The starting design was an antibody Fv, made of a heavy chain (HC) and a light chain (LC), directed at the phage gp6-like head-tail connector protein from Intestinibacter bartlettii CAG:1329.

Target: MITIEEVKVYLGIDYADEGIDKRLEHLIKVSSEYLKGSIGGDFDLSDYRAKELALIVISDLYDNHDLNAKVSGTVRMLVNDFSLQLRMEMRRKNGI

Starting design: VH: QVQLQESGGGLVNLGGSMTLSCVASGFTSDQLSASWVRQTPEKTLELVAAILTLLEYTYYPDTLKGRVTISRDNAKKTLYLQMSSLNFEDTALYYCARGLIPRSGFTYWGQGTTVTVSS VL: DIELTQSPPSLPVSLGDQVSISCRSSQSLLDSDDISYIHWYLQKPGQSPKLVIYKISNRYSGVPDRFSGSGSGTDFTLKISRVAAEDLGLYFCSQETLLDTTFGSGTKLEIK

The predicted pose of the binder on its target:
């Protein structure tokens, strides 16, 4: 799963701060719930694309200081398109 | 040391097509996006196309949709731009550009390759 | 769509001057449904653009501390506290979302 250290590297944060760390822990949780709700419960987090998408969502929420779990329209569009791509990939695997 | 090298520019006829290439060296695996940016003779900078490297999600300005395609060959570490139905407004110096950290700007630029559209 | 207007378009200076370059967005970046940031680039003659300031106020690696950025809403500023010869050239602000980038109209910093 995504660690706070990975998030800090992605955001360019090279210091410790209790407030930031607590906020990043919250954003990791919020982004996971958002992606689970948007893509579905069978979403494979071992997929390298899924990890990148989660980091993109966390960055989006971090940059806008938004505590209501609202991602930007650009990131929402990316998540929707990836969800469609994943559903099409699963249909090919199942032969239907 | 990170380097980007564009090629494939030159003189093209009005209505023609061309493919530009950008070879990357010295990169690790952590780049978020790759883009083509052009500079007109008036020195205006314009995004032409962008791709998210791992998600393969592409973006094109509305004015260019339908005649521009960005793609990657990860094995060759090469970014491509295919352009068709070229018009005089496409005359520009075309840069390959990449960001290292999301929304932190284009940290790497190539030297550019010139496309000149003539009749 | 967002437009970025820079002023002045040309800024003649003497070496050692303190200067400011303005970038104004047609829409507020803080009130947008999409999150975006202003960056600043310098293009010296015959060279590609180079990042100077990212995310409004952060200096890119190797950029001297005489460069600073500030602003919010629709108004953003790049300041150079003591202009050196290596600072001369064409400056662009840019607004970047995850997928799109818009560049400002440009400001030429040149010797009087």
């Amino acid at each position: 799963m995504i660690t706070i250290e990975e998030v800090k590297v992605y955001l360019g944060i090279d210091y410790a701060d209790e407030g930031i760390d607590k906020r990043l822990e919250h954003l990791i949780k919020v982004s996971s719930e958002y992606l689970k709700g948007s893509i579905g419960g069978d979403f494979d987090l071992s997929d390298y694309r899924a990890k990148e998408l989660a980091l993109i969502v966390i960055s989006d929420l971090y940059d806008n200081h938004d505590l209501n779990a609202k991602v930007s329209g650009t990131v929402r569009m990316l998540v929707n398109d990836f969800s469609l791509q994943l559903r099409m990939e699963m249909r090919r695997k199942n032969g239907i | 040391q990170v380097q980007l090298q564009e090629s494939g520019g030159g003189l093209v006829n009005l209505g023609g097509s061309m493919t530009l290439s950008c070879v990357a060296s010295g990169f690790t695996s952590d780049q978020l996006s790759a883009s083509w940016v052009r500079q007109t003779p008036e020195k205006t900078l314009e995004l032409v196309a962008a791709i998210l490297t791992l998600l393969e999600y592409t973006y094109y300005p509305d004015t260019l949709k339908g005649r521009v395609t960005i793609s990657r060959d990860n094995a060759k570490k090469t970014l491509y731009l295919q352009m068709s139905s070229l018009n005089f407004e496409d005359t520009a110096l075309y840069y390959c550009a990449r960001g290292l950290i999301p929304r932190s700007g284009f940290t790497y630029w190539g030297q550019g390759t010139t496309v000149t559209v003539s009749s | 769509d967002i437009e970025l207007t820079q002023s002045p378009p040309s800024l003649p200076v003497s070496l050692g001057d303190q200067v400011s370059i303005s970038c104004r967005s047609s829409q507020s970046l803080l009130d947008s449904d999409d999150i975006s940031y202003i960056h600043w680039y310098l293009q010296k003659p015959g060279q590609s653009p180079k990042l100077v300031i990212y995310k409004i106020s952060n200096r890119y690696s190797g950029v001297p501390d005489r460069f600073s950025g500030s602003g919010s809403g629709t108004d953003f500023t790049l300041k150079i506290s003591r202009v050196a010869a290596e600072d001369l050239g064409l400056y662009f602000c840019s607004q970047e979302t995850l997928l799109d980038t818009t560049f400002g109209s440009g400001t030429k910093l040149e010797i009087k």

Nothing here was made or tested in a laboratory, so all structures and effects on binding are predictions. Numbering runs sequentially along each chain rather than by an antibody scheme. Binder residues carry HC or LC, and those without a prefix belong to the target.

The Fv lay across a mostly helical surface. In CDR-H2, HC L52 rested on L78, HC L54 on Y48 and E52, and HC L55 on R49, L53 and F82, while HC Y57 met L78 and hydrogen-bonded to D81. In CDR-H3, HC P102 touched Y10, and HC R103 formed salt bridges with D60 and D63. LC Y37 and LC K55 also engaged D63, and LC I35 lay against D60, D63 and N64. Further along CDR-L1, LC D33 paired with R76 and LC D34 hydrogen-bonded to G73 and T74. From CDR-L3, LC L98 reached I56.

Trial 1 combined HC P102→L with LC Y37→F, and predicted affinity rose sharply. The proline had touched Y10, whereas the longer, more flexible leucine settled against S59. The phenylalanine stayed against D63 but lacked the hydroxyl that had hydrogen-bonded to it, and HC Y57 lost its bond to D81. A better fit of CDR-H3 may have outweighed those losses, though neither edit was tried alone. Both entered the working design.

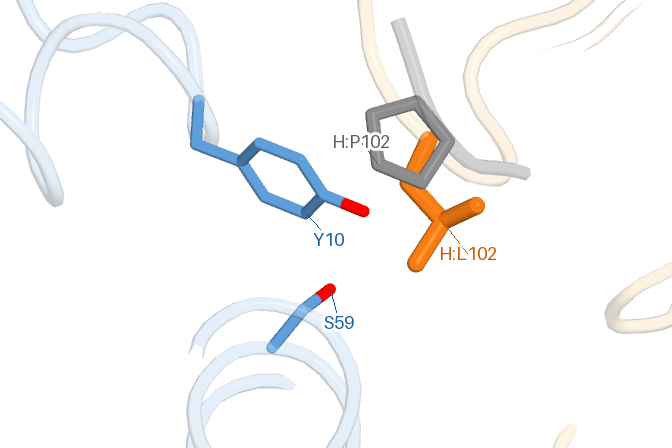
HC P102→L near Y10 and S59, with the old side chain gray, the new one orange and target residues blue. Each close-up shows one of several predicted models, with close polar atoms joined by dashes; the text counts only contacts that most of the models share.

In trial 2, HC I101→V and LC D34→G were predicted to weaken binding. The valine kept the isoleucine's contact with L11. The glycine only grazed S72 and G73, where the aspartate had accepted hydrogen bonds from the backbone of G73 and T74 and from the T74 side chain. LC D33 also lost its salt bridge to R76, and LC I35 left D63. HC L52 gained I56 and HC Y57 regained its bond to D81, but these apparently did not offset the loosening of CDR-L1. The pair was dropped.

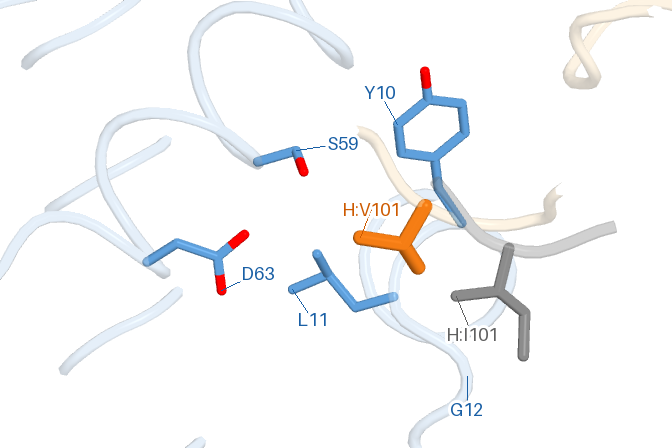
HC I101→V, shown with Y10, L11 and G12.

Trial 3 paired HC L55→I with LC D34→G, and predicted binding was reduced. The isoleucine preserved the leucine's contacts with R49, L53 and F82 and its backbone hydrogen bond to E52, and added some packing against E52. The glycine again gave up the aspartate's hydrogen bonds, merely brushing T74. That made the LC edit the likelier cause, and neither was kept.

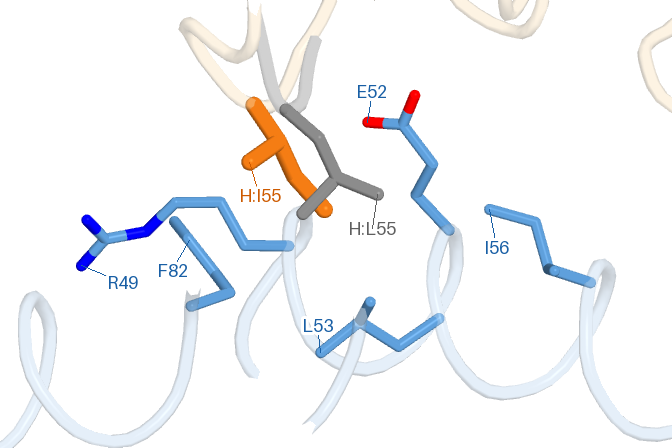
HC L55→I among R49, E52, L53, I56 and F82.

Trial 4 made the single edit HC R103→E, and predicted affinity fell steeply. The arginine had lain against D60 and bridged both D60 and D63. With glutamate, the model could not place the binder reliably, so there were no new contacts to read. The likely reason was electrostatic: a negative charge now faced two carboxylates on neighbouring turns of a helix. The arginine stayed.

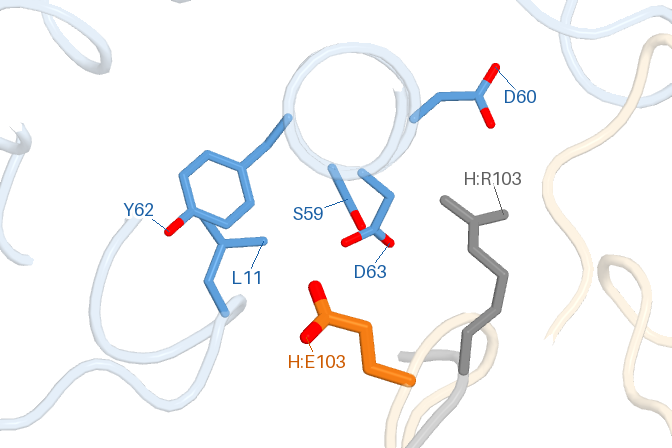
HC R103→E beside S59, D60 and D63, with the variant laid onto the earlier design's pose.

Trial 5 took LC D34→G by itself, which was predicted to weaken binding. The hydrogen bonds to G73 and T74 vanished, and the glycine made no lasting contact. A carboxylate suits the first turn of a helix, where backbone amides lack partners, and the aspartate probably served that role. This edit alone was enough to account for the declines in trials 2 and 3, leaving the effects of their HC edits unresolved. It was discarded.

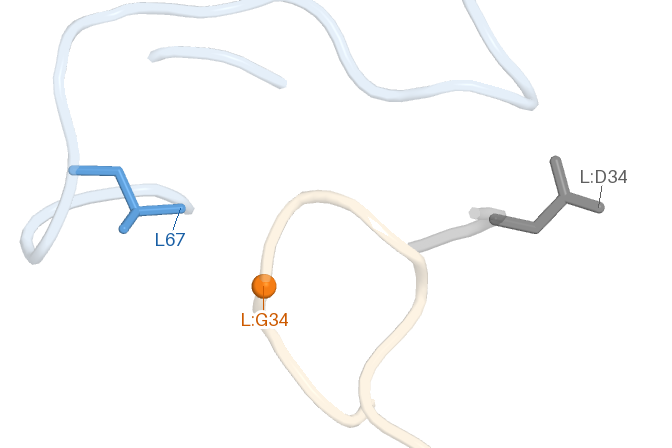
LC D34→G with L67, the old binder laid onto the new pose.

With HC L52→Y and LC F37→P in trial 6, predicted binding was greatly reduced. The leucine had rested on L78 and the phenylalanine on D63, but the variant had no trustworthy pose. Tyrosine may have been too bulky for the first site, while proline removed an aromatic face and may have distorted the end of CDR-L1. Either could have done the damage, and both were rejected.

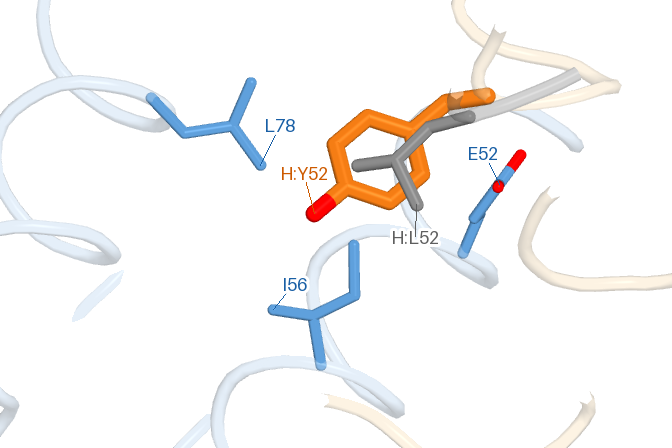
HC L52→Y near E52, I56 and L78.

Trial 7 introduced HC L54→N and HC I101→L, and predicted affinity rose. Where the leucine at HC 54 had simply touched E52, the asparagine lay against both Y48 and E52 and hydrogen-bonded to the glutamate. An amide plausibly suited this polar spot better than a hydrocarbon did. At HC 101, the new leucine traded L11 for Y10, the ring that HC P102 had once touched. The gain could not be divided between the edits, and both joined the working design.

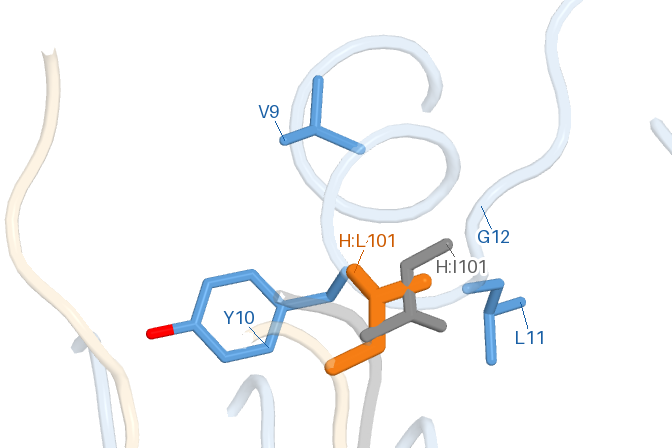
HC I101→L alongside V9, Y10, L11 and G12.

Trial 8, HC N54→K with HC R103→Y, was predicted to weaken binding severely. The lysine formed a salt bridge with E52 but gave up Y48. The tyrosine hydrogen-bonded to D60 and leaned on D63, replacing two salt bridges with neutral contacts. HC L55 also slipped off L53, and LC I35 off D63. In light of trial 4, losing the arginine was the likelier cause, and a new ion pair elsewhere did not rescue the design. Neither edit was retained.

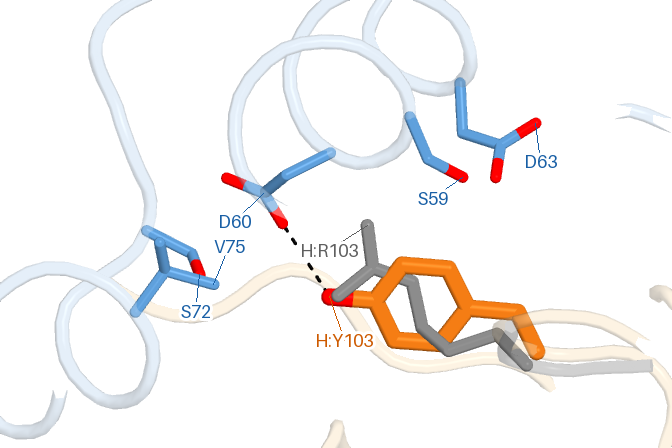
HC R103→Y near S59, D60, D63 and S72.

Predicted affinity fell in trial 9, which brought together HC L101→V and LC D34→L. The shorter valine moved from Y10 to L11. The leucine, close to aspartate in shape but unable to accept hydrogen bonds, only skimmed T74. LC I35 exchanged D63 for S72, and HC L55 lost L53. The result fitted a need for polar bonding at LC 34, although the valine may have contributed. The working design was left as it stood.

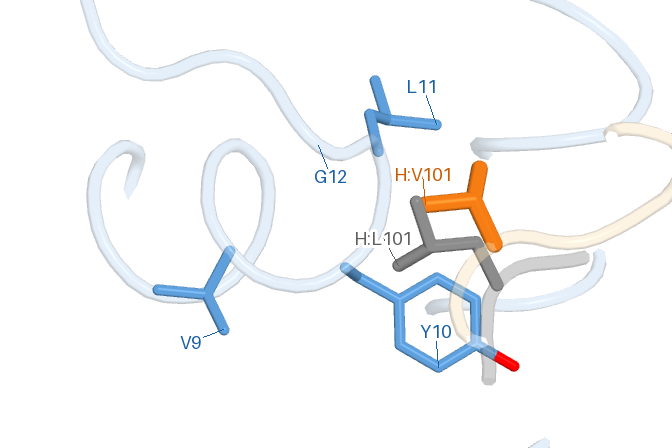
HC L101→V next to Y10 and L11.

In trial 10, HC R103→M and LC I35→A brought a large fall in predicted affinity. The arginine had bridged D60 and D63, and the isoleucine had covered those residues and N64. No dependable pose emerged for the variant. Methionine offers length without charge and alanine offers little surface, so the pair probably stripped the acidic patch of two partners at once. Both were set aside.

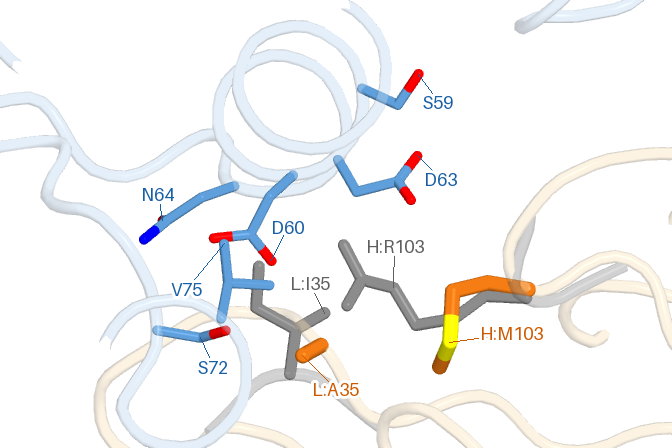
HC R103→M and LC I35→A around D60, D63 and N64, with the variant laid onto the earlier design's pose.

Trial 11 tried HC L52→M with LC I35→V, and predicted binding was much reduced. The methionine lay against I56 instead of L78. The valine, one carbon shorter than isoleucine, kept D63 but no longer reached D60 or N64. Although both edits were chemically mild, the loss suggested that exact shape mattered at one site or both. Neither was carried forward.

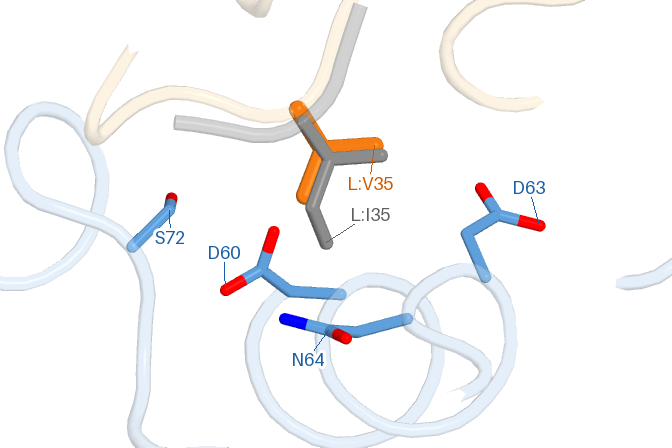
LC I35→V with D60, D63, N64 and S72.

Trial 12 changed only LC L30→D, and predicted binding was improved. Neither residue made a persistent contact with the target, so the contacts did not explain the gain. An indirect effect on the shape or charge of CDR-L1 was possible but unproven. The edit became part of the working design.

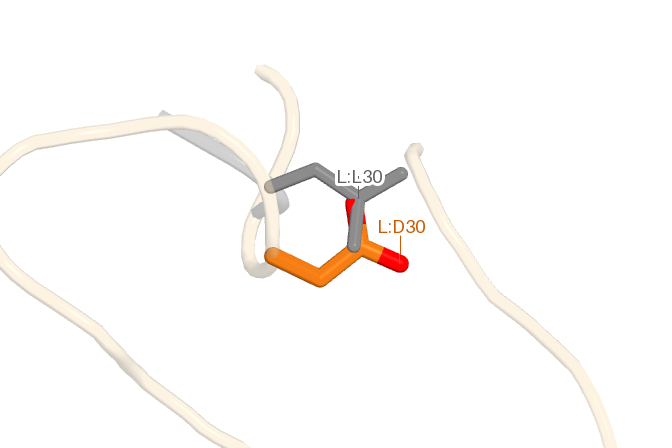
LC L30→D, with no target residue close enough to be drawn.

HC D30→I and HC N54→Y, in trial 13, were predicted to weaken binding. The aspartate had made no steady contact, and the isoleucine just grazed the target's L55. The asparagine had by now been resting on Y48 and E52 without its hydrogen bond, and the tyrosine kept both contacts and added R49. HC residues 53 to 55 gained backbone hydrogen bonds to E52, while HC Y57 came away from D81. The added contacts gave no clear account of the decline, and the pair was dropped.

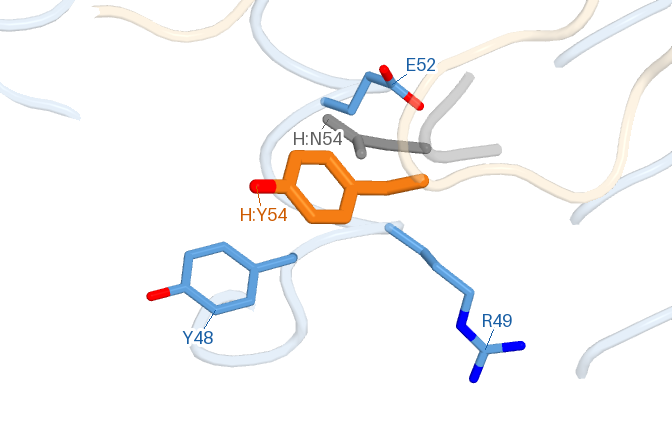
HC N54→Y against Y48, R49 and E52.

Trial 14 combined HC R103→E with LC T97→S, and predicted affinity dropped sharply. The arginine had been bonding to S72 as well as bridging D60 and D63, whereas the threonine had only brushed T74. The variant could not be positioned with confidence. Since the charge reversal alone had done the same in trial 4, little could be learned about the serine. Both edits were discarded.

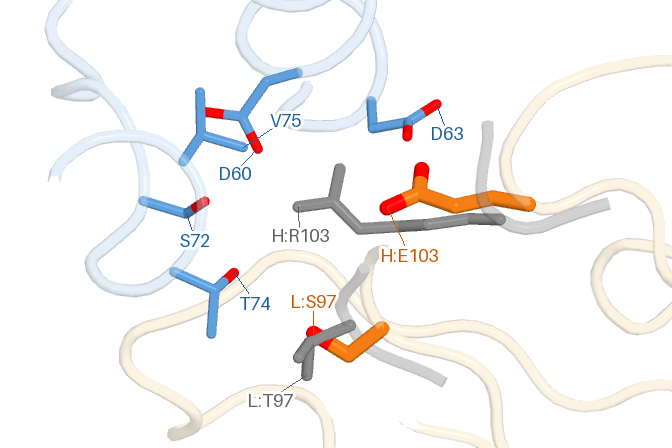
HC R103→E and LC T97→S near D60, D63, S72 and T74, with the variant laid onto the earlier design's pose.

For trial 15, HC L102→S with LC D33→H, predicted binding was greatly reduced. The leucine had sat firmly on S59 and D60, but the small serine made only glancing contact with Y10, L11, S59 and D63. The histidine lost the aspartate's main-chain hydrogen bond to G73 and hovered near S72 and G73. HC L32 left I56, HC L55 left L78, and HC R103 lost S72. New backbone bonds from CDR-H2 to E52 and a contact between LC L98 and I56 did not compensate. Lost bulk in CDR-H3 was a plausible cause, though the histidine may have shared responsibility. Neither edit was adopted.

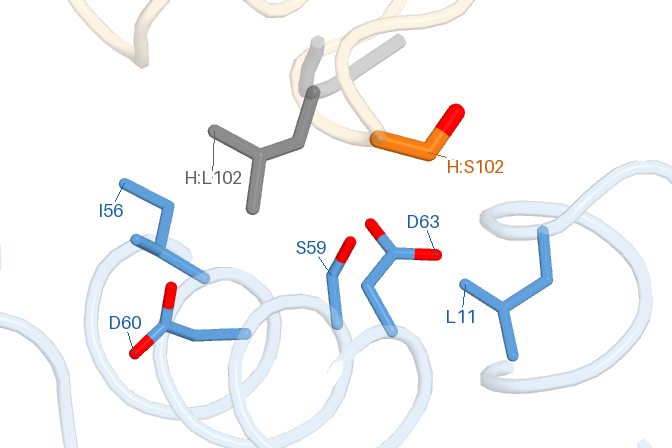
HC L102→S near L11, S59, D60 and D63.

Trial 16 made HC L55→E alone, and it was predicted to weaken binding drastically. The leucine had nestled among R49, E52, L53, L78 and F82, and the glutamate variant had no reliable pose. Despite the nearby R49, burying a carboxylate against hydrophobic residues and beside E52 was probably costly. Isoleucine, by contrast, had kept the packing here in trial 3. The leucine remained.

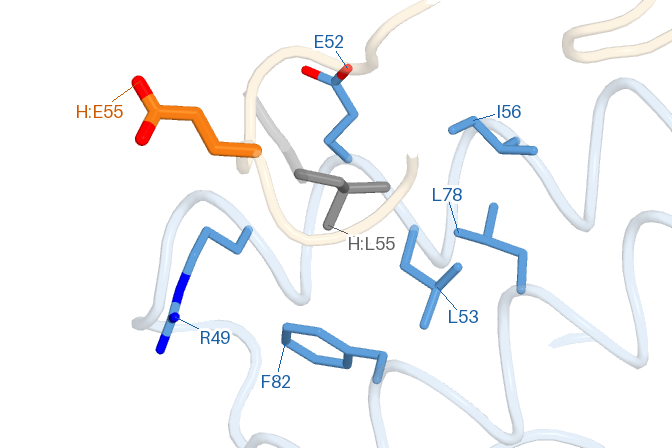
HC L55→E among R49, E52, L53, L78 and F82, with the variant laid onto the earlier design's pose.

The best design overall was the one from trial 12, carrying HC L54→N, HC I101→L, HC P102→L, LC L30→D and LC Y37→F. Its predicted binding was greatly improved over the start, and its interface was modelled with confidence.

Final design: VH: QVQLQESGGGLVNLGGSMTLSCVASGFTSDQLSASWVRQTPEKTLELVAAILTNLEYTYYPDTLKGRVTISRDNAKKTLYLQMSSLNFEDTALYYCARGLLLRSGFTYWGQGTTVTVSS VL: DIELTQSPPSLPVSLGDQVSISCRSSQSLDDSDDISFIHWYLQKPGQSPKLVIYKISNRYSGVPDRFSGSGSGTDFTLKISRVAAEDLGLYFCSQETLLDTTFGSGTKLEIK

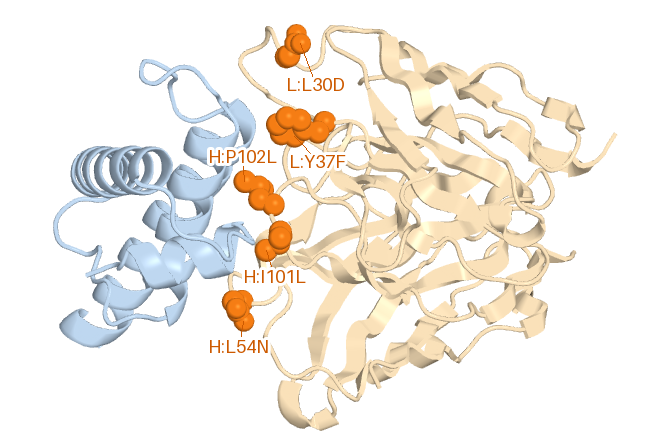
The whole final complex, with the target pale blue, the binder pale orange and side chains that differ from the start as orange spheres.

The predictions favored three features, each supported by a single edit: arginine at HC 103 facing D60 and D63, a hydrophobic side chain at HC 55 against L53, L78 and F82, and aspartate at LC 34 bonding to the backbone of G73 and T74. Aspartate at LC 30 was also preferred, for no visible reason.

On the weaker evidence of paired edits, they favored leucines at HC 52, 101 and 102 to cover L78, Y10 and S59 respectively, a small polar residue at HC 54 beside E52, and isoleucine at LC 35 with phenylalanine at LC 37 around D63. They argued against acidic residues at HC 103 or HC 55, neutral replacements for the arginine, removal of the LC 34 carboxylate, and shortening the side chains that lay on the helix from S59 to D63. Extra contacts alone were a poor guide to predicted affinity.